Designing a minibinder against 5-formyltetrahydrofolate cyclo-ligase

The starting design is a minibinder of 66 residues that sits with its first helix against a largely helical patch of the target, 5-formyltetrahydrofolate cyclo-ligase from unclassified Methanosarcinaceae. All structures and changes in binding described here come from computation, not from measurement.

Target, possibly a single domain of the enzyme: MKQKIRNELRYKRERMSKTDVFAKSKHIAEALLSSGLFQKAESVFAYMDVRNEVHTAPFIRECLERKKKVALPKTIGSEMIFYPIDDLDNLVKGDFGIMEPDSIKSALVVPDENSLIIVPGIGFDRLGNRLGYGVGYYDKYLSKNKYMHLIGICFEEQLVGKIPAEDTDIPMDSVLTEKEWIFIKK

Starting design: PTEEEFDDYMDNFATKLWEVVMQIYFLIKRIQASGGKASPEQQKKLSKLFKRMFKLFENLIKFLAQ

The two are predicted to dock like this:
């Protein structure tokens, strides 16, 4: 069931033009930057996009320009670890083709109650369930860490009616698209 | 260059160009928010961004000439 949904949503995303990806990603960046959540956050745990995901580099650069602490993930074996960055110019290609910080030169960081976390996914539903790539790095990481607010970001066409949730799946606190910001009632 | 190499180069070029454009956009928005006059530091950042954009096109020309 989940794999069929992944395949359908991946196909949809792959058909988007780069122009559409960039334009929609701009709206998402603007919504984030103008939000009270961003203004309150002391740190931002983000990700580098791949394969027509929401393009995050402009948002990350603006976080750094506005003096927010920013961390990006690196995979090491079966673990995902976040490292602080001060620019995007020294990233290296890691597992799965994702640009990662050079982890050996800096101390790792963990999120706390002042940290905003931005999470990718192949799809989301309006209850905050996330359909990831099937490896579970984010769910494992989030299960053992604190944060102020967990935002799933995706394009509107990646919102689906219902994603089957498993006990180990971590729900989002909100889902943001280029058209709307859905805050999940708990 | 092969069709794949050409496509890969152009995707990377488009992405990097868009990123520079967005950096310029957000910097202009900050200048507007502070009264519309760029500080010397902001002027220097704008100049660096324009030089980066020029370099992207310069590298594209080199790629197409091989």
């Amino acid at each position: 069931m989940k794999q069929k949904i992944r395949n359908e949503l991946r196909y949809k995303r792959e058909r988007m033009s780069k122009t559409d990806v960039f334009a929609k990603s701009k709206h998402i960046a603007e919504a984030l930057l103008s939000s009270g959540l961003f203004q309150k956050a002391e740190s931002v745990f983000a990700y580098m996009d791949v394969r027509n995901e929401v393009h995050t580099a402009p948002f990350i650069r603006e976080c750094l320009e506005r003096k927010k602490k920013v961390a990006l993930p690196k995979t090491i074996g079966s673990e995902m670890i976040f490292y602080p960055i001060d620019d995007l110019d020294n990233l290296v290609k890691g597992d799965f083709g994702i640009m990662e910080p050079d982890s050996i030169k800096s101390a790792l960081v963990v999120p706390d109650e002042n940290s905003l976390i931005i999470v990718p996914g192949i799809g989301f539903d309006r209850l905050g369930n996330r359909l990831g790539y099937g490896v579970g790095y984010y769910d494992k990481y989030l299960s053992k860490n604190k944060y102020m607010h967990l935002i799933g970001i995706c394009f509107e066409e990646q919102l689906v009616g219902k994603i089957p949730a498993e006990d180990t799946d971590i729900p989002m606190d909100s889902v943001l698209t280029e058209k709307e910001w859905i805050f999940i009632k708990k | 260059p092969t069709e794949e190499e050409f496509d890969d180069y152009m995707d990377n070029f488009a992405t990097k160009l868009w990123e520079v454009v967005m950096q310029i956009y957000f910097l202009i928005k900050r200048i507007q928010a502070s009264g519309g006059k760029a500080s010397p530091e902001q002027q220097k950042k704008l100049s660096k961004l324009f030089k980066r954009m020029f370099k992207l096109f310069e590298n594209l020309i080199k790629f197409l000439a091989q």

Along the binder's first helix, T15 and W18 rest on target F22, while E19 meets target H55, A57 and R61. Binder M22, Q23, Y25 and F26 cover the middle of the site, and R30 pairs with target E62 and E65. From the second helix, binder K45 also pairs with target E65, and R52 lies near the similarly charged target R61.

Every substitution is in the binder, and each candidate is made from the running best and compared with it.

1. What happens with M to I at position 22 and Y to Q at position 25? Prediction: binding weakens. Binder I22 still lies against target K26 and P58, as methionine does. Binder Y25, however, packs against target K26 and hydrogen bonds to target E30, whereas Q25 only grazes the lysine. Losing the ring and its hydroxyl is a plausible cause, though the branched isoleucine may contribute. The starting design remains the running best.

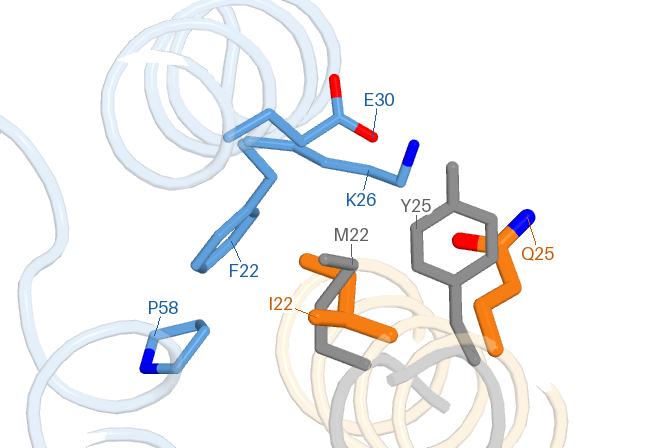
M to I at position 22 and Y to Q at position 25 near target K26, E30 and P58, with old side chains gray, new ones orange and target residues blue. Here and below, any dashes link polar atoms that lie close in one sampled model; some don't hold up in repeat predictions, and the text doesn't count them.

2. How does D to E at position 11 fare alongside F to L at position 26? Prediction: the candidate ranks far lower and is dropped. Its position on the target is uncertain, so only the old contacts offer clues. Binder D11 just brushes target K18, but binder F26 nestles among target E30, L33 and E62. Leucine is hydrophobic too, yet may be too small to fill that space.

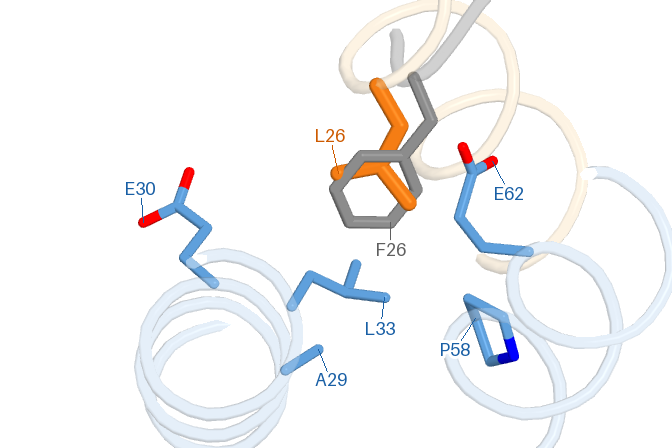
F to L at position 26, with target E30, L33, P58 and E62.

3. What about D to K at position 11 and F to R at position 26? Prediction: the modelled interaction gets much weaker, and the running best stands. No reliable arrangement emerges. Arginine could in principle pair with target E30 or E62, but it probably covers target L33 poorly compared with a flat, nonpolar ring. Binder K11 also brings a positive charge near target K18.

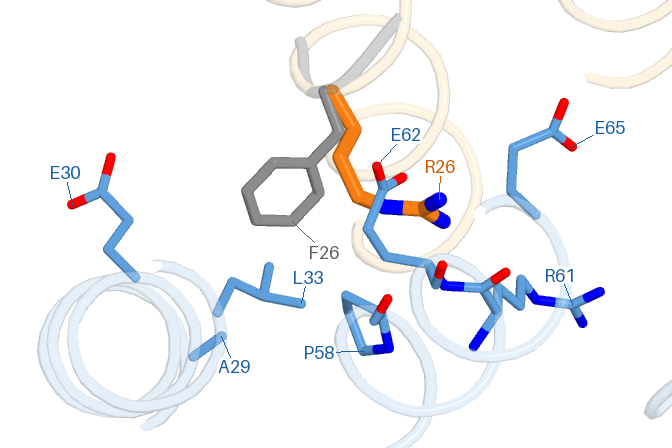
F to R at position 26, laid onto the earlier design's pose, with target E30, L33 and E62.

4. What follows from D to L at position 11 and E to M at position 19? Prediction: the pair greatly diminishes binding and is discarded. The model cannot place this binder with confidence. In the running best, binder E19 hydrogen bonds to target H55 and forms a salt bridge with target R61. Methionine has similar length but no carboxylate, which seems a likelier cause than the change at peripheral position 11.

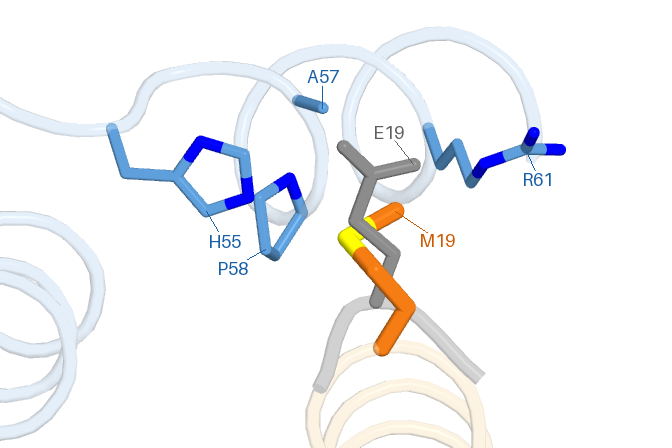
E to M at position 19, with target H55, A57, P58 and R61.

5. How do A to V at position 14, R to Y at position 30 and K to L at position 45 combine? Prediction: binding weakens sharply, so none is kept. The way the candidate docks is unresolved. Binder A14 only skims target F22, while binder R30 and K45 supply the positive charges facing target E62 and E65. Neutral replacements would leave those glutamates without their partners.

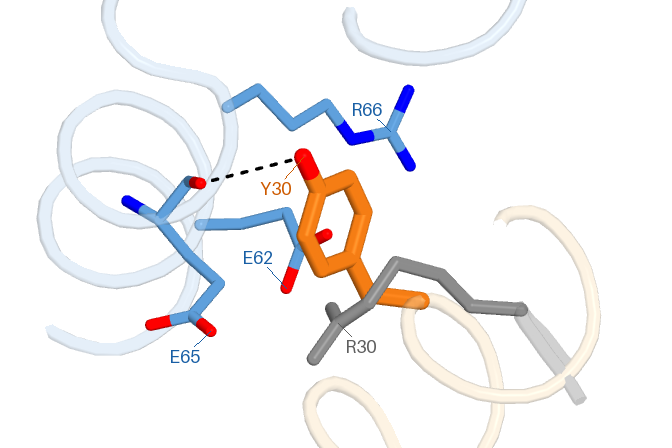
R to Y at position 30, with target E62, E65 and R66.

6. What comes of Q to H at position 23 with R to I at position 30? Prediction: this candidate ranks well below the running best and is set aside. Its placement is doubtful. Binder Q23 originally leans on target R61, and histidine's effect there is unclear. Isoleucine, short and nonpolar, cannot reproduce the salt bridges from binder R30 to target E62 and E65, which may explain the drop.

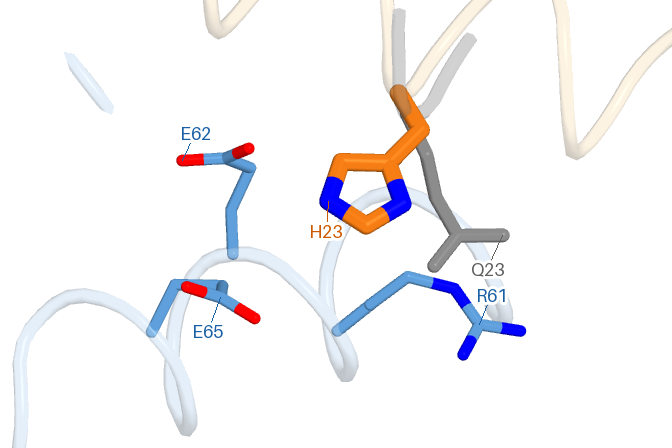
Q to H at position 23, with target R61, E62 and E65.

7. What is the effect of E to T at position 19, F to M at position 26 and K to R at position 45? Prediction: the modelled interaction becomes far weaker, and the running best is unchanged. No dependable complex is found. Binder R45 preserves the charge that faces target E65, but T19 removes the acid beside target H55 and M26 removes the ring against target L33. Either loss could be responsible.

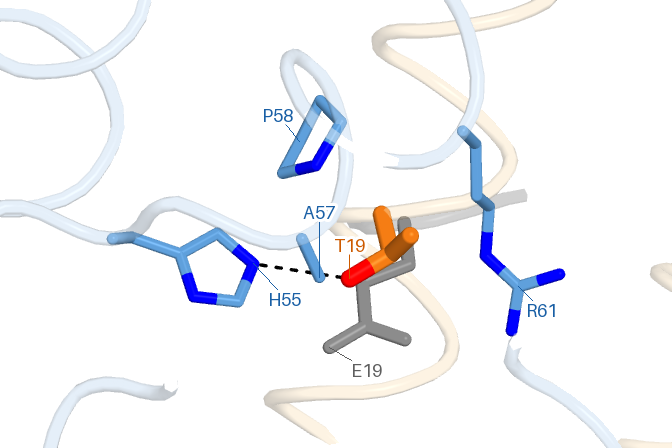
E to T at position 19, with target H55, A57, P58 and R61.

8. Where do E to L at position 19 and R to S at position 30 leave the design? Prediction: it ranks lower, and neither substitution is retained. The binder's orientation is again uncertain. Leucine cannot hydrogen bond to target H55, and serine lacks the reach and charge to pair with target E62 and E65. The chemistry does not explain why this decline is smaller than the preceding one.

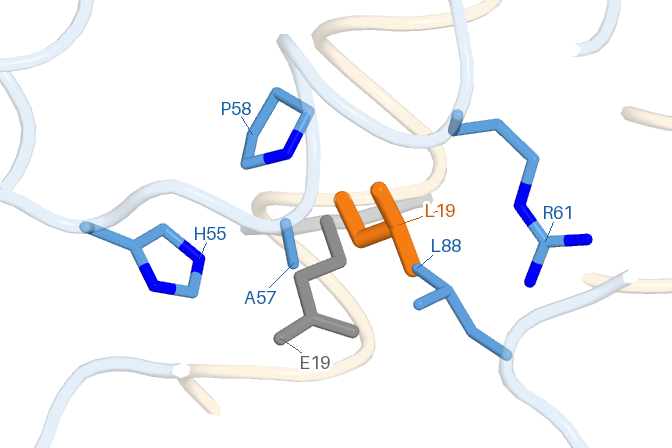
E to L at position 19, with target H55, A57, P58 and R61.

9. How do E to Y at position 19 and F to H at position 26 perform? Prediction: they diminish binding severely and are dropped. The model offers no trustworthy fit. Tyrosine can hydrogen bond, but it is bulky and neutral where glutamate meets target H55 and R61. Histidine keeps a ring at binder position 26, though a smaller, more polar one may suit target L33 less well.

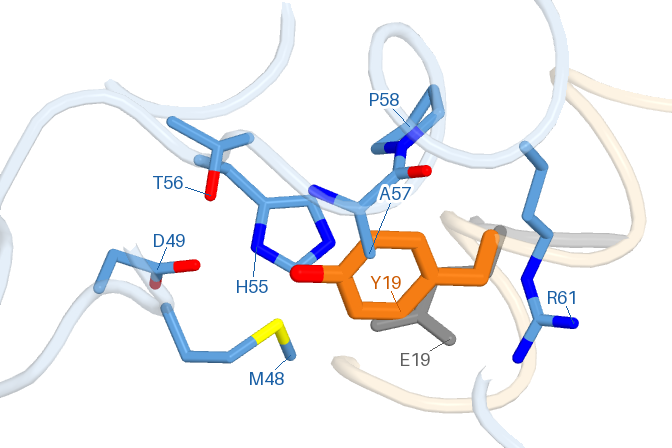
E to Y at position 19, laid onto the earlier design's pose, with target H55, A57, P58 and R61.

10. What results from T to M at position 15, W to I at position 18 and E to Y at position 19? Prediction: the candidate ranks much lower and goes no further. Its contacts cannot be established. Binder T15 and W18 both rest on target F22 in the running best, so this set changes that packing while also removing the acid beside target H55. Their separate costs are unknown.

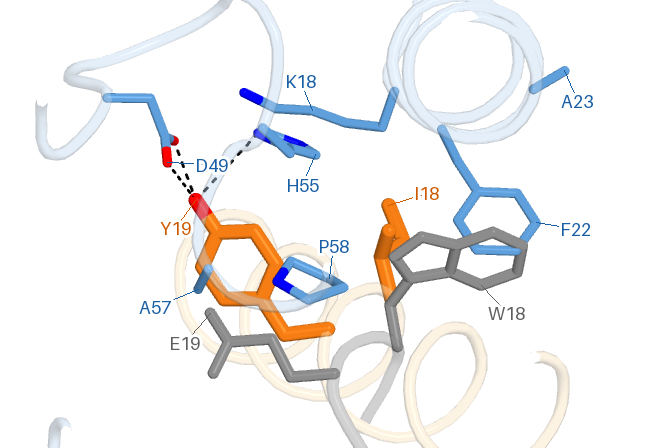
W to I at position 18 and E to Y at position 19, with target F22, H55, A57 and P58.

11. What do M to E at position 22 and F to L at position 26 do together? Prediction: binding is greatly weakened, leaving the starting design as the running best. The model settles on no convincing geometry. Glutamate might attract target K26, but it puts a charge where methionine covers the nonpolar ring of target P58. Leucine also shrinks the neighbouring contact surface facing target L33.

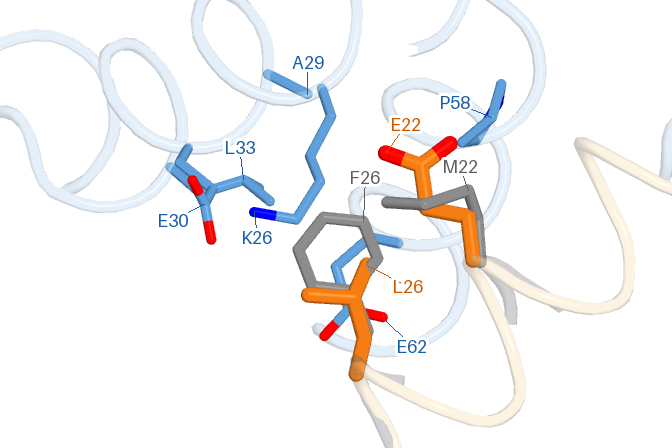
M to E at position 22 and F to L at position 26, laid onto the earlier design's pose, with target K26, L33 and P58.

12. How does the design respond to W to F at position 18 and Q to D at position 23? Prediction: the pair boosts binding greatly and becomes the running best. Where binder W18 packs against target F22 alone, F18 also meets target H55 and P58, suggesting that the smaller ring seats better. Binder D23 turns a packing contact with target R61 into a salt bridge. Nearby, binder F26 trades target E30 for P58, and binder K45 stops packing against target E65 but keeps its salt bridge. Either substitution, or both, could drive the gain.

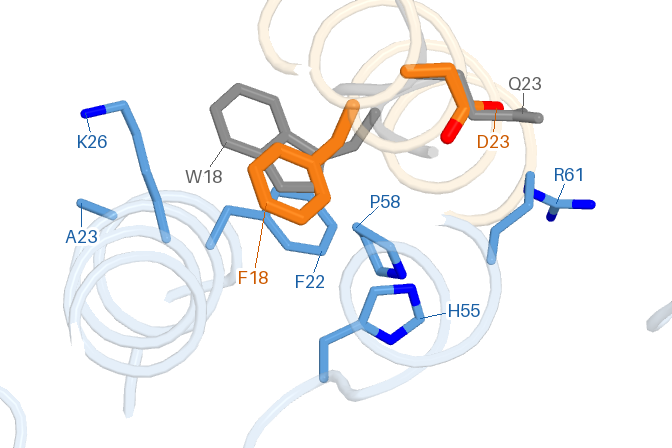
W to F at position 18 and Q to D at position 23, with target F22, H55, P58 and R61.

13. What about M to W at position 22, D to R at position 23 and Q to S at position 43? Prediction: the modelled interaction gets far weaker, and all are discarded. The complex is too uncertain to read. Tryptophan may crowd the space that binder M22 occupies against target K26 and P58, while binder R23 would face target R61 with a like charge. Binder Q43 has no lasting target contact to lose.

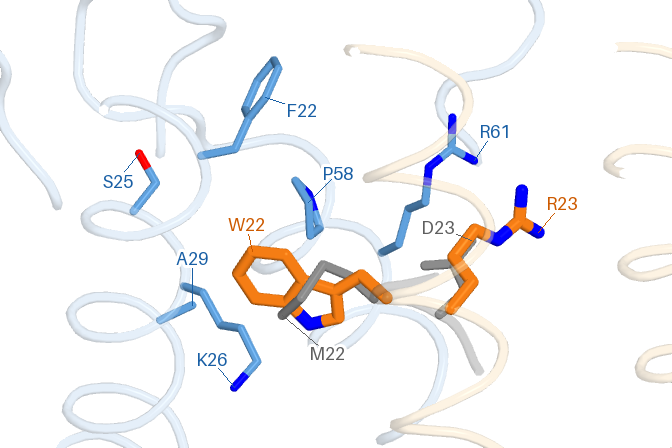
M to W at position 22 and D to R at position 23, with target K26, P58 and R61.

14. What happens with F to Y at position 6 and E to D at position 19? Prediction: binding strengthens, and this becomes the running best. Neither ring at binder position 6 contacts the target steadily. The shorter binder D19 keeps the hydrogen bond to target H55 and gains packing against P58, while giving up packing on H55 and A57 and the salt bridge with R61. That bridge therefore seems dispensable here. An acid able to meet target H55 may be what matters, although the substitution is not tested alone.

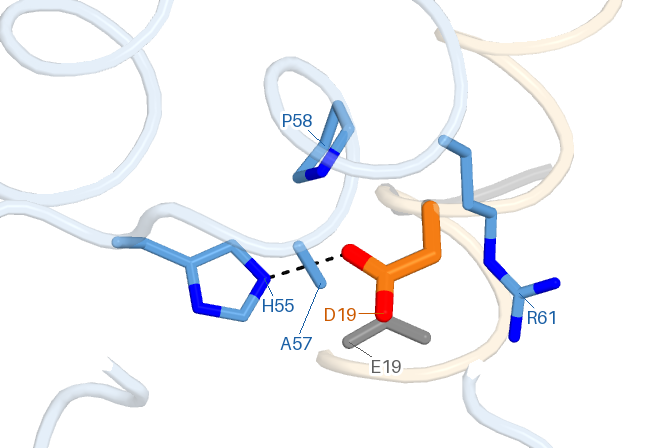
E to D at position 19, with target H55, A57, P58 and R61.

15. How do A to L at position 14 and K to A at position 44 fare? Prediction: the candidate ranks about level, so the running best stays. Binder L14 only grazes target F22, just as alanine does, and binder position 44 makes no steady contact in either form. Binder R52 is no longer close to target R61, but easing that possible repulsion brings no evident net benefit.

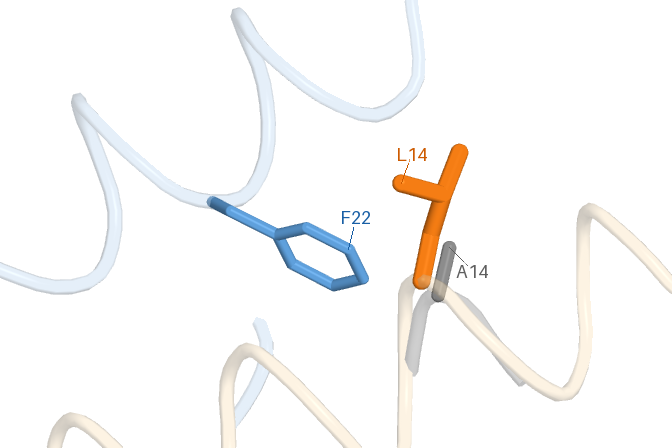
A to L at position 14, with target F22.

16. What follows from D to W at position 23, K to A at position 44 and E to A at position 58? Prediction: the modelled interaction gets stronger, and all are carried into the running best. Binder W23 replaces the salt bridge to target R61 with packing against R61 and E65, whose long side chains can support a broad ring. Binder F26 regains target E30, and binder R52 forms a salt bridge with target D89. Meanwhile, binder D19 loses target P58, and binder R30 approaches the positive target R66. Binder positions 44 and 58 have no steady target contacts before or after, so tryptophan is the likeliest contributor, though indirect effects remain possible.

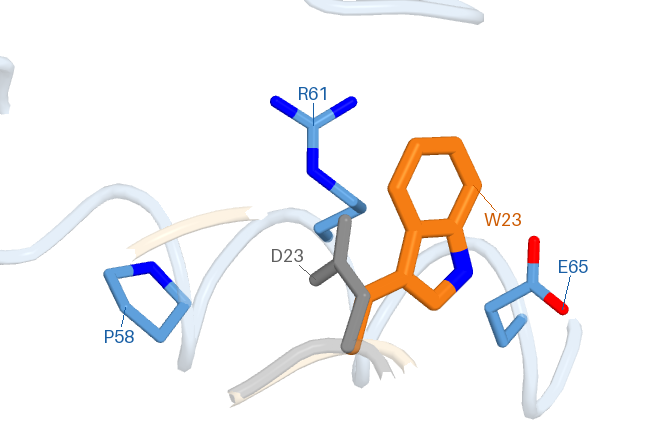
D to W at position 23, with target P58, R61 and E65.

17. What comes of F to Y at position 18 and F to L at position 26? Prediction: they diminish binding and are not kept. Binder Y18 retains the packing against target F22, H55 and P58 and adds a hydrogen bond to the backbone of F22. Binder L26 keeps target L33 and E62 but loses E30 and P58. Binder D19 regains target P58, and binder W23 exchanges packing on target E65 for a hydrogen bond. Reduced coverage at position 26 may outweigh the new bonds, though the tyrosine hydroxyl could carry its own burial cost.

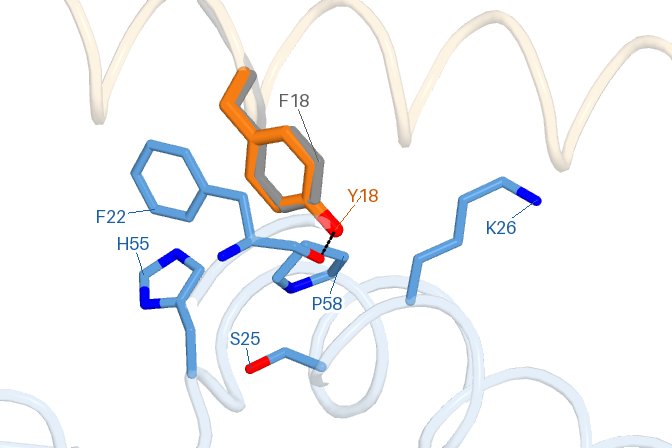
F to Y at position 18, with target F22, H55 and P58.

The best design overall is candidate 16, which ranks far higher than the start and has a confidently predicted interface. It carries F to Y at position 6, W to F at position 18, E to D at position 19, Q to W at position 23, K to A at position 44 and E to A at position 58.

Final design: PTEEEYDDYMDNFATKLFDVVMWIYFLIKRIQASGGKASPEQQAKLSKLFKRMFKLFANLIKFLAQ

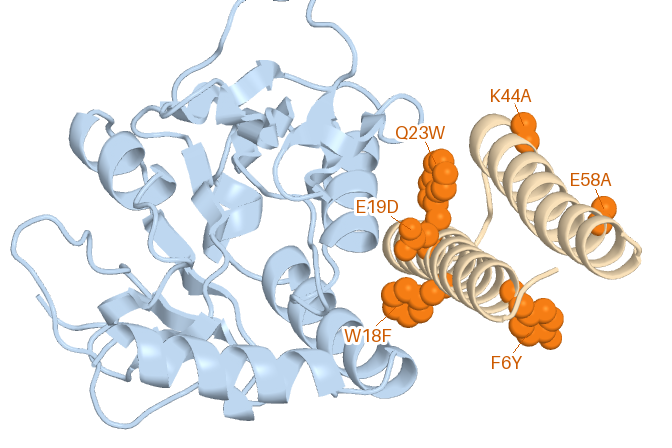
The final complex, with the target pale blue, the binder pale orange and side chains that differ from the start as orange spheres.

The predictions favor a binder whose first helix combines nonpolar packing with well-placed charges. Phenylalanine suits binder position 18, against target F22, H55 and P58, and position 26, among target E30, L33, P58 and E62. Between them, the preferred residues are aspartate at 19 for target H55, methionine at 22 over target K26 and P58, tryptophan at 23 along target R61 and E65, and tyrosine at 25 reaching target E30. Binder R30 and K45 complement the acidic patch of target E62 and E65, with binder T15 on target F22 and binder R52 by target D89 at the edges.

Because substitutions are always tested in combination, these preferences are inferences. The predictions favor avoiding a neutral residue at binder position 19 or 30, a positive charge at 23, a charged or bulky residue at 22, and smaller or more polar replacements for the phenylalanine at 26.